# Antibody substitutions at the interface with a YcfA-like protein

The target is a bacterial YcfA-like protein, and the binder is an antibody Fv with heavy (HC) and light (LC) chains.

Target sequence: MKLPRDLGGTKLARTLCRKWGYKEIHQTGSHIILETEDPSHQRIAIPAHKSLKIGTLNSILRCVADHKSTTRERILDTL

Starting Fv: VH: QVQLVESGGGVVQPGGSLRLSCAASGFTFSDYFMHWVRQVPGKGLEWVAIIFTGGKMKYYADSVQGRFTISRDNSKKTLFLRMNSLRAEDTAVYYCAKDVYGDRSLAYWGQGTLVTVSS VL: DIQMTQSPSTLSASVGDRVTITCRASQGIEDDLAWYQQKPGKAPKLLIYKASTLQSGVPSRFSGSGSGTEFTLTITSLQPEDFATYYCQQDYYRLTFGQGTKVEIK

Here is the predicted structure of the unmutated complex.
Amino acid sequence: MKLPRDLGGTKLARTLCRKWGYKEIHQTGSHIILETEDPSHQRIAIPAHKSLKIGTLNSILRCVADHKSTTRERILDTL
Amino acid sequence: QVQLVESGGGVVQPGGSLRLSCAASGFTFSDYFMHWVRQVPGKGLEWVAIIFTGGKMKYYADSVQGRFTISRDNSKKTLFLRMNSLRAEDTAVYYCAKDVYGDRSLAYWGQGTLVTVSS
Amino acid sequence: DIQMTQSPSTLSASVGDRVTITCRASQGIEDDLAWYQQKPGKAPKLLIYKASTLQSGVPSRFSGSGSGTEFTLTITSLQPEDFATYYCQQDYYRLTFGQGTKVEIK
């Protein structure tokens, strides 16, 4: 699996909201705070950087994939 | 191998209620978002609703919001649509459908079940 | 709602023809576009998703292109089994189908 090296936090957050059942509840400085209720409650923070570091992107994707019972690859395919 | 079989269609008077079911097999049902799509005979397709894997998040077309409820029982691999306050314009063939890779392209459809709302 | 407008509404063609159907979205939808084929009395069949990815089992004479607001389905050599109605569908925000394009024998 190859992670994008130029993906911004705003695009990731929008995709999670459009496709994966997240809602933006607020933004604190440089982070976008998302929540979801399906399958259960989860709150995550996404840095609003123009380009996410690969390690940060991978950590967010793993967290979402584990919670949503899906794969990082399926999430990447929706970006 | 993937099979979706709708049931529960029939004739109902305006203002009535009906519950559709969709029995799923040949895939891990609980891993996928599920949809209802309808089609007035001789007309185009209209998306009706989506339900997420956990069954807690749901979205509806404006035309059915507040009247229809989508639900799922993952242990029985079954999708449901409860339709209340039915109107003549709800007359259609109702399909259940399964997405592809989470992008909501609908790769597998059932055969459909006809709902007729008439007096 | 994102409106999807197909053209033409009806198309007459002969076996062997190259057929082109277009779909226009009322706002940008990136590549979140699928194409379906439907024959009378049957459920729709997915042909293409993500604008250009061919679904498994679909003949290679079908292809899709486009992004943003304009998309095209092409059949490079029309076969007898290809006379049907074709629908585009966006999944950028909720789901919306085009009104359909009926491909008829000339």

The site combines a basic helical stretch (Lys11, Arg14, Arg18, Lys19), loops containing Trp20, Gly21, Asp38 and Pro39, and the C-terminal region around Arg74. Initially, CDR-H2 lies against the Asp38 loop, while the light chain meets the basic helix.

All structures and outcomes are computational predictions, and none has been confirmed by experiment. Numbering runs sequentially along each chain. Binder residues carry HC or LC, and unprefixed residues belong to the target. Each design is compared with the parent, the best design up to that point.

## HC K56R

HC Lys56 in CDR-H2 packs against Asp38 and Pro39, hydrogen-bonds to the Pro39 backbone, and bonds to Asp38 through its own backbone. With arginine, the modelled interface is essentially unchanged, and the parent is retained. The hydrogen bonds persist, packing on Pro39 is lost, and HC Tyr101 now rests on Arg74. Either long, basic side chain seems to serve.

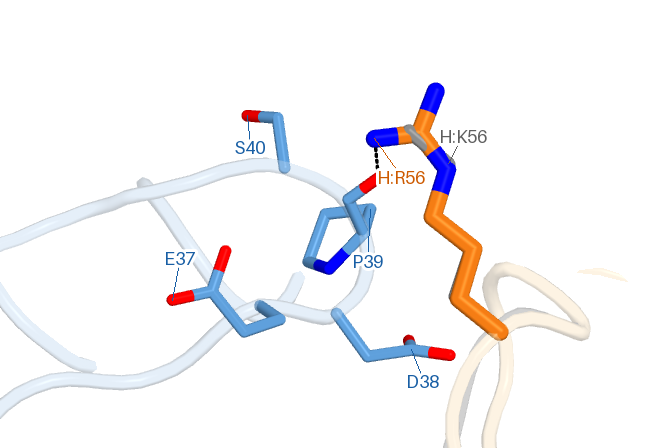
HC K56R beside Asp38 and Pro39, with the old side chain in gray, the new one in orange and target residues in blue. These views use one predicted model apiece and draw its polar contacts as dashes; the text goes by what most predictions agree on, which may be fewer bonds.

## LC Y92F

LC Tyr92 in CDR-L3 packs against Arg18 and hydrogen-bonds to it through the backbone. The phenylalanine design performs on a par with the parent in silico and is not adopted. Both interactions survive, suggesting that the tyrosine hydroxyl contributes little.

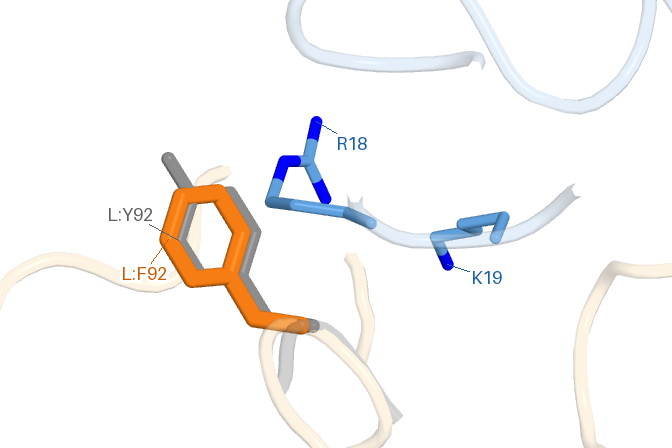
LC Y92F with Arg18 and Lys19.

## LC Y92R

Arginine replaces the same LC Tyr92 ring that lies against Arg18. The modelled interface deteriorates sharply, and tyrosine stays. No reliable binding pose is predicted. An aromatic ring can sit favorably against an arginine, whereas another positive charge is probably repelled by Arg18 and Lys19.

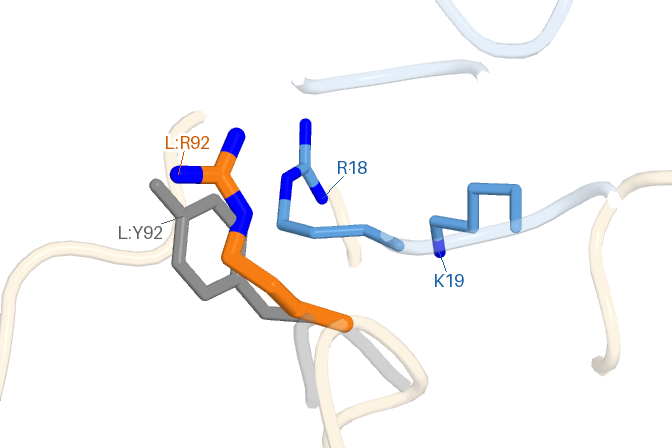
LC Y92R laid onto the parent's pose, near Arg18 and Lys19.

## HC D99H

HC Asp99, at the base of CDR-H3, only grazes Arg74. The histidine design underperforms in silico and is discarded. Its placement on the target is uncertain, which so slight a contact does not explain. The aspartate may support the loop or complement the site's positive charge.

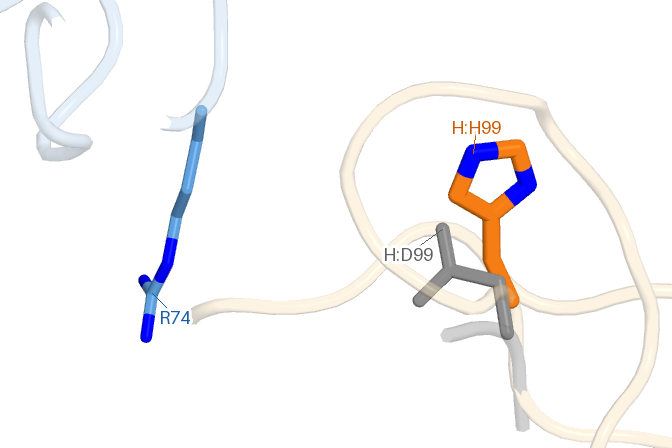
HC D99H and Arg74.

## HC Y101Q

HC Tyr101 in CDR-H3 makes only marginal contact with Arg74 and Thr78. Glutamine improves the modelled interface, and this design becomes the parent. HC Gln101 hydrogen-bonds to Thr70 and the Ser69 backbone and packs against Thr70 and Arg74, while LC Lys50 gains packing on Thr78. A slender, flexible amide can apparently reach polar groups that the ring cannot.

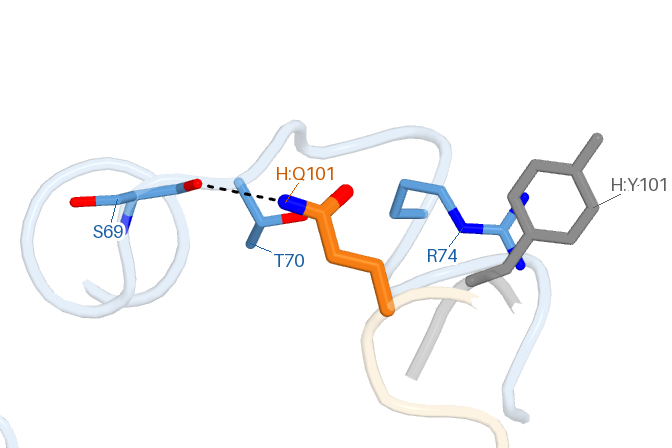
HC Y101Q with Ser69, Thr70 and Arg74, the old binder laid onto the new pose.

## LC D32Y

LC Asp32 in CDR-L1 forms salt bridges with Arg18 and Lys19. Tyrosine here underperforms by a wide margin in silico, so aspartate is kept. The variant cannot be placed with confidence. Losing the charge that pairs with these basic residues is the likely cause, perhaps compounded by the ring's bulk.

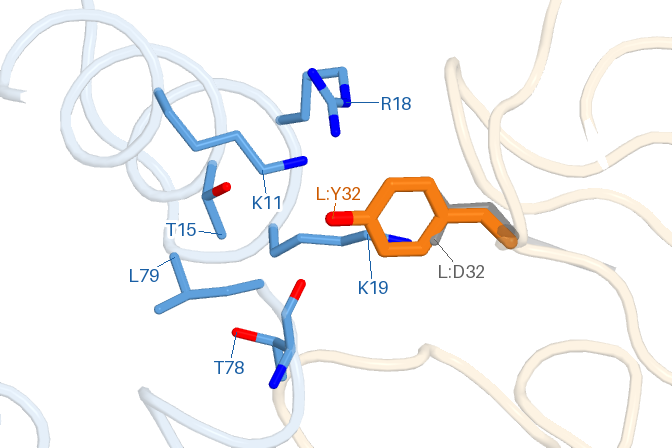
LC D32Y laid onto the parent's pose, near Lys11, Arg18 and Lys19.

## HC T53K

HC Thr53 in CDR-H2 hydrogen-bonds to Asp38. On substitution with lysine, the modelled interface deteriorates severely, and the design is dropped. No dependable pose emerges. Although lysine could in principle pair with Asp38, it may be too long for this space or be repelled by nearby Lys68.

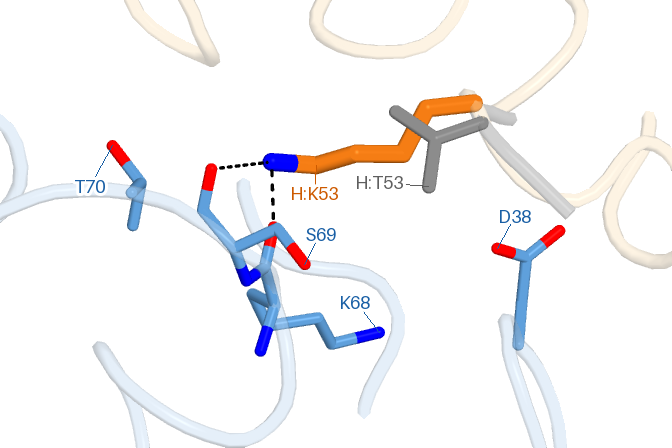
HC T53K with Asp38, Lys68, Ser69 and Thr70.

## LC E30Y

In the parent, LC Glu30 of CDR-L1 forms salt bridges with Lys11, Arg14 and Arg18. The tyrosine design underperforms in silico and is set aside. Its ring merely packs on Arg14, while the LC Asp32 bridge to Arg18 and HC Gln101 packing on Arg74 disappear. Aromatic contact seems a poor exchange for charge pairing along this helix.

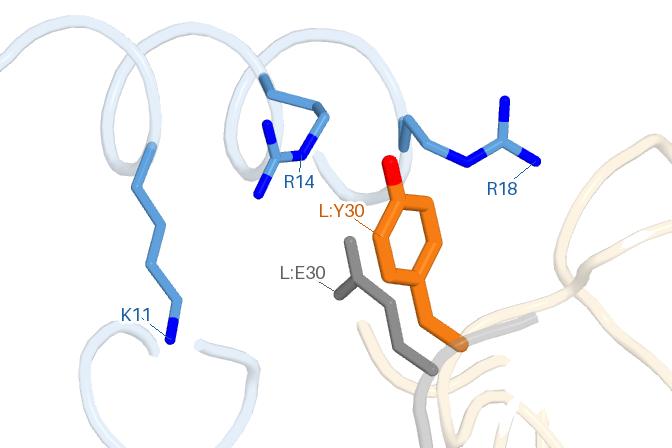
LC E30Y facing Lys11, Arg14 and Arg18.

## LC Y92W

LC Tyr92, which packs on Arg18 in the current parent, is enlarged to tryptophan. The modelled interface deteriorates, and tyrosine remains. LC Trp92 still packs on Arg18 and adds a backbone hydrogen bond to it, but LC Glu30 loses its salt bridges to Arg14 and Arg18. The indole may disturb these arginines in a way that the smaller tyrosine and phenylalanine rings do not.

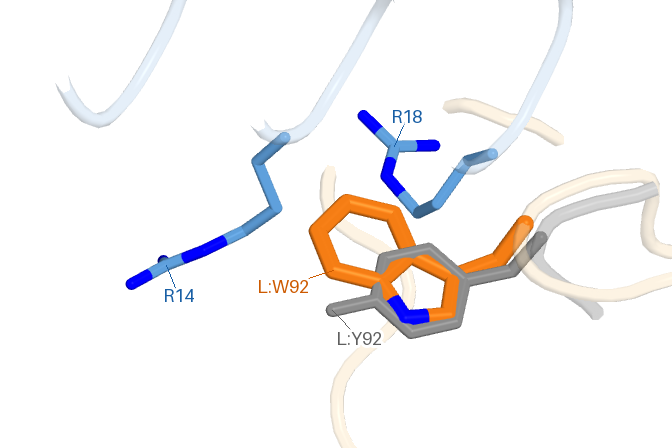
LC Y92W with Arg14 and Arg18.

## HC G102A

HC Gly102 in CDR-H3 lightly brushes Lys19, Trp20 and Thr78. Alanine underperforms in silico and is not carried forward. It packs on Trp20, and HC Tyr32 engages Arg74, but the HC Gln101 hydrogen bond to Thr70 and LC Lys50 packing on Thr78 are lost. Even a methyl group may shift the loop enough to unsettle its neighbors.

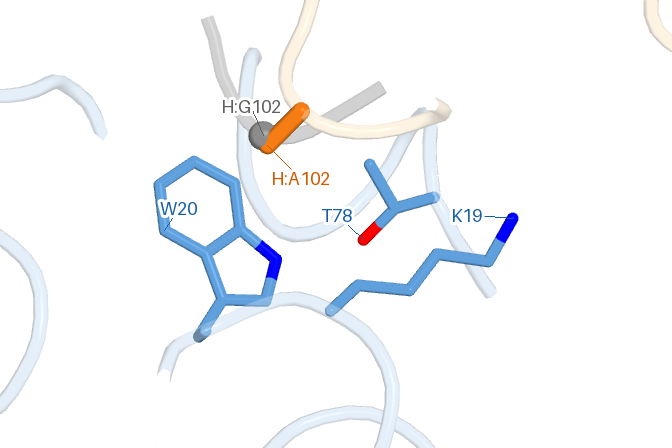
HC G102A among Lys19, Trp20 and Thr78.

## HC T53I

Isoleucine replaces HC Thr53, a hydrogen-bond partner of Asp38. This design outperforms the parent in silico and takes its place. HC Ile53 bonds to Asp38 through its backbone and packs against Pro39 and Lys68, although HC Gln101 stops packing on Arg74. Isoleucine keeps threonine's branched shape and adds nonpolar surface, which plausibly suits the proline ring and the aliphatic part of the lysine.

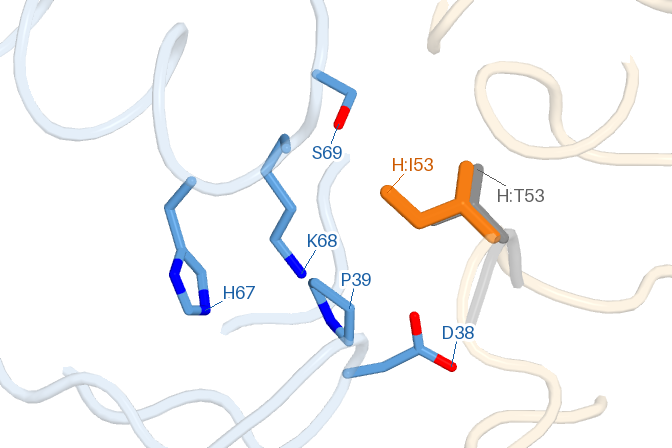
HC T53I with Asp38, Pro39 and Lys68.

## LC K50T

LC Lys50 in CDR-L2 packs on Thr78 and hydrogen-bonds to the backbone of Leu79, the last residue of the target sequence. With threonine the modelled interface deteriorates markedly, so lysine is retained. LC Thr50 makes no consistent contact with the target, probably because it is too short to reach.

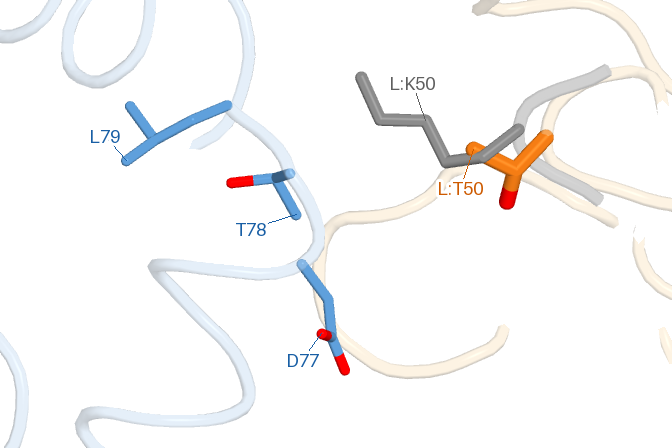
LC K50T near Asp77, Thr78 and Leu79.

## HC Q101L

HC Gln101 hydrogen-bonds to Thr70 and the Ser69 backbone and packs on Thr70. Leucine underperforms badly in silico, leaving the parent in place. HC Leu101 only skims Trp20 and Arg74. Because it is similar in size to glutamine but has no polar side-chain atoms, the result points to the amide's hydrogen bonds as the important feature.

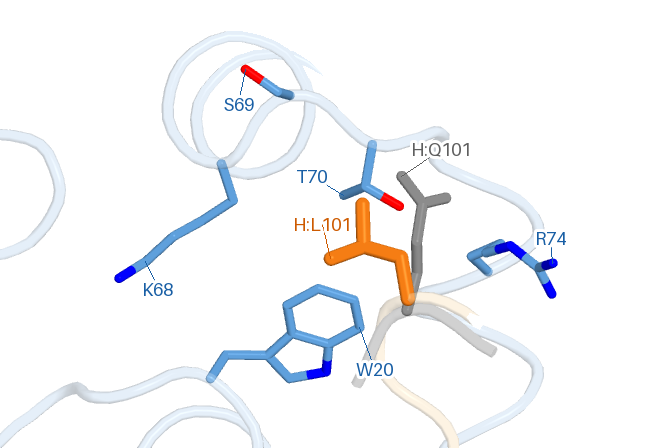
HC Q101L with Trp20, Ser69, Thr70 and Arg74.

## HC Q101Y

Here HC Gln101, the partner of Ser69 and Thr70, reverts to the original tyrosine in the presence of HC Ile53. The modelled interface deteriorates, and glutamine is kept. The ring packs on Arg74 without restoring the hydrogen bonds. That packing may explain why tyrosine costs less than leucine.

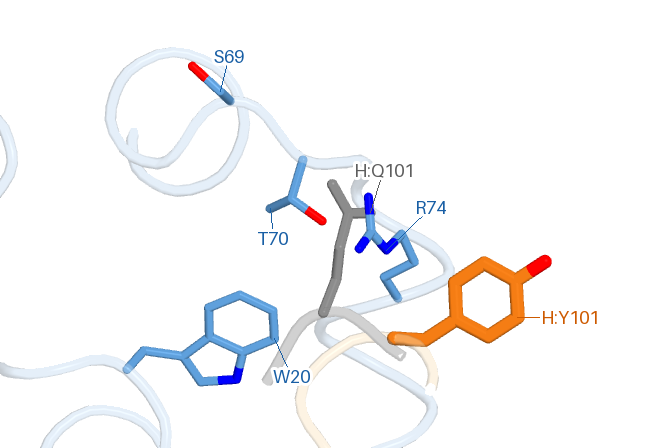
HC Q101Y with Ser69, Thr70 and Arg74.

## HC G102L

Leucine is introduced at HC Gly102, which is in faint contact with Lys19, Trp20 and Thr78. The design falls far below the parent in silico and is rejected. HC Leu102 hardly reaches Arg74 and Thr78. HC Tyr32 gains a hydrogen bond to Arg74, but HC Gln101 loses its Ser69 bond and Thr70 packing, and LC Glu30 its bridge to Arg18. As with alanine, a side chain here appears to displace useful neighboring contacts.

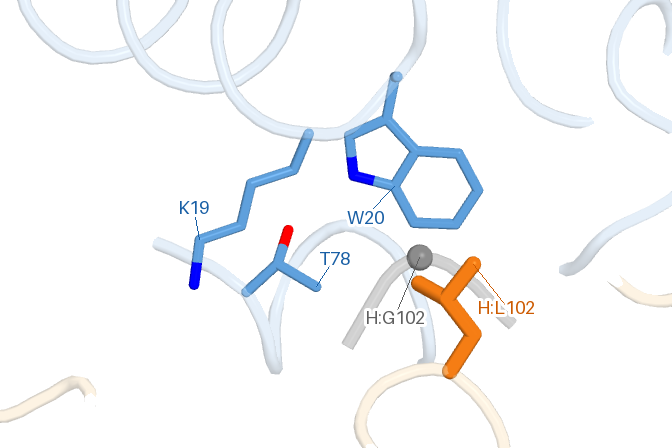
HC G102L among Lys19, Trp20 and Thr78.

## HC D31S

HC Asp31 in CDR-H1 sits at the edge of the interface, just touching Ser69. With serine the modelled interface improves, giving a new parent. HC Ser31 is equally peripheral, and the changes occur elsewhere. HC Asp103 gains a salt bridge with Lys19, while HC Arg104 and LC Asp91 lose hydrogen bonds to that residue, and HC Arg104 its packing on it. LC Lys50 also comes close to the like-charged Lys19. The new bridge may help, but these mixed changes do not clearly account for the gain.

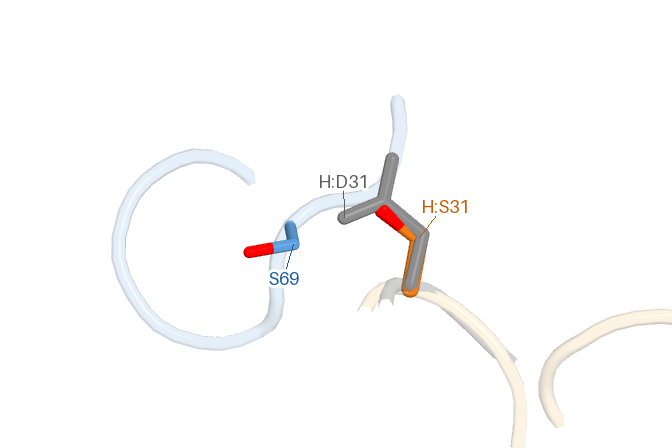
HC D31S and Ser69.

## HC G102A with HC Ser31 and Ile53

In the updated parent, HC Gly102 still only brushes Lys19, Trp20 and Thr78. With alanine the modelled interface deteriorates steeply, and glycine stays. HC Ala102 and HC Phe52 pack on Trp20, and LC Asp91 regains its backbone bond to Lys19. However, HC Gln101 loses its Ser69 bond and trades a backbone bond to Arg74 for a side-chain one, and the HC Asp103 bridge to Lys19 breaks. The loop probably needs glycine's small size or backbone freedom to position the flanking residues.

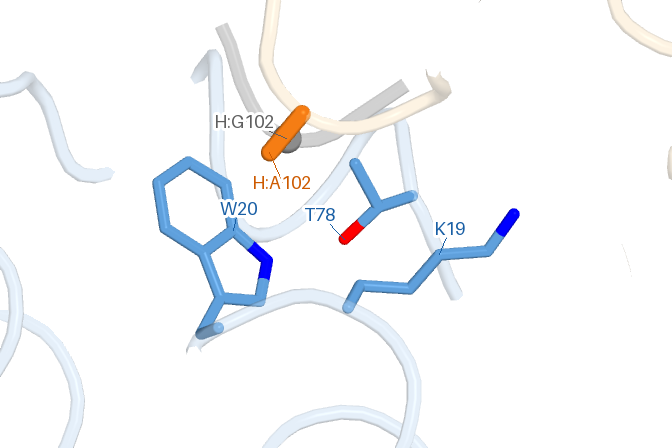
HC G102A in the updated parent, with Lys19, Trp20 and Thr78.

## HC I53D

HC Ile53 packs on Pro39 and Lys68 and bonds to Asp38 through its backbone. The aspartate design greatly underperforms in silico and is not kept. The pose shifts: HC Asp53 packs on and hydrogen-bonds to Thr70, HC Met57 meets Lys68, and HC Gln101 bonds to Asp77. HC Phe52 leaves Gly21 and Asp38 for Trp20, and HC Gly54 loses its bond to Asp38. Repulsion from Asp38 and lost nonpolar packing are plausible causes. Together with the lysine result, this suggests that the position tolerates neither charge.

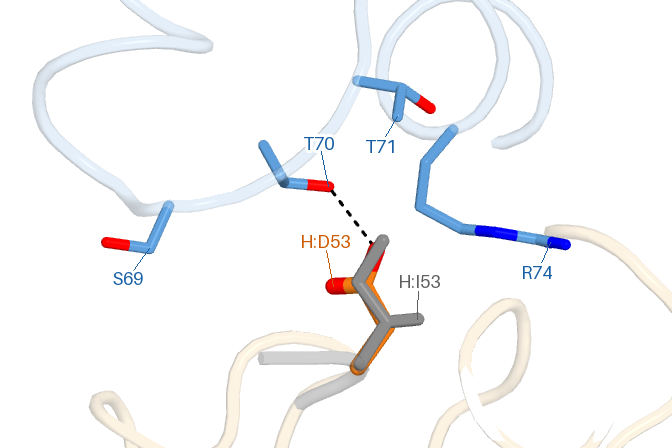
HC I53D with Ser69, Thr70 and Arg74, the old binder laid onto the new pose.

## Final design

The best design carries HC D31S + T53I + Y101Q with an unchanged light chain. It far outperforms the starting Fv in silico, and its interface is predicted with confidence.

Final Fv: VH: QVQLVESGGGVVQPGGSLRLSCAASGFTFSSYFMHWVRQVPGKGLEWVAIIFIGGKMKYYADSVQGRFTISRDNSKKTLFLRMNSLRAEDTAVYYCAKDVQGDRSLAYWGQGTLVTVSS VL: DIQMTQSPSTLSASVGDRVTITCRASQGIEDDLAWYQQKPGKAPKLLIYKASTLQSGVPSRFSGSGSGTEFTLTITSLQPEDFATYYCQQDYYRLTFGQGTKVEIK

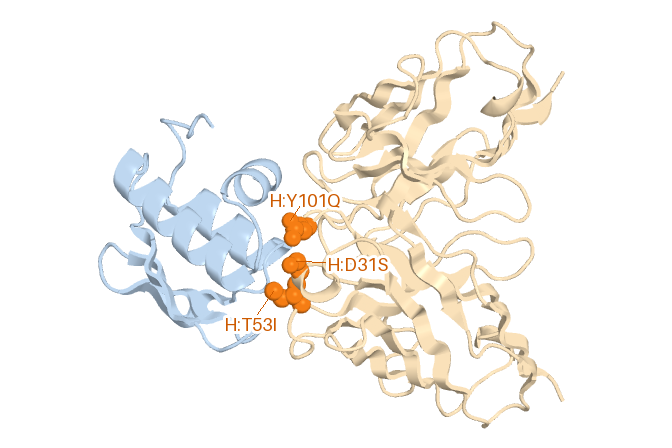
The final complex, with the target in pale blue, the binder in pale orange and the side chains that differ from the start as orange spheres.

## What the predictions favor

At the Asp38 loop, the predictions favor a CDR-H2 whose backbone, from HC Ile53 to HC Met57, hydrogen-bonds to Asp38. HC position 53 does best with a branched, nonpolar side chain against Pro39 and Lys68, while position 56 accepts lysine or arginine. HC Phe33 covers Trp20, and HC Phe52 and Met57 cover Gly21, although these were not varied.

In CDR-H3, the favored arrangement is an amide at HC position 101 for Ser69 and Thr70, followed by glycine at 102. HC Asp103 pairs with Lys19 and Arg74 in the final model. Aspartate is preferred to histidine at HC position 99, and serine to aspartate at 31, for less certain reasons.

Along the basic helix, the models favor acidic side chains at LC positions 30 and 32 and a single aromatic ring at 92 against Arg18. LC position 50 benefits from lysine's reach to Thr78 and Leu79.

The predictions argue against lysine or aspartate at HC position 53, leucine or tyrosine at 101, and added bulk at 102. In the light chain, they disfavor exchanging the CDR-L1 acids for tyrosine, shortening Lys50, and placing arginine or tryptophan at position 92.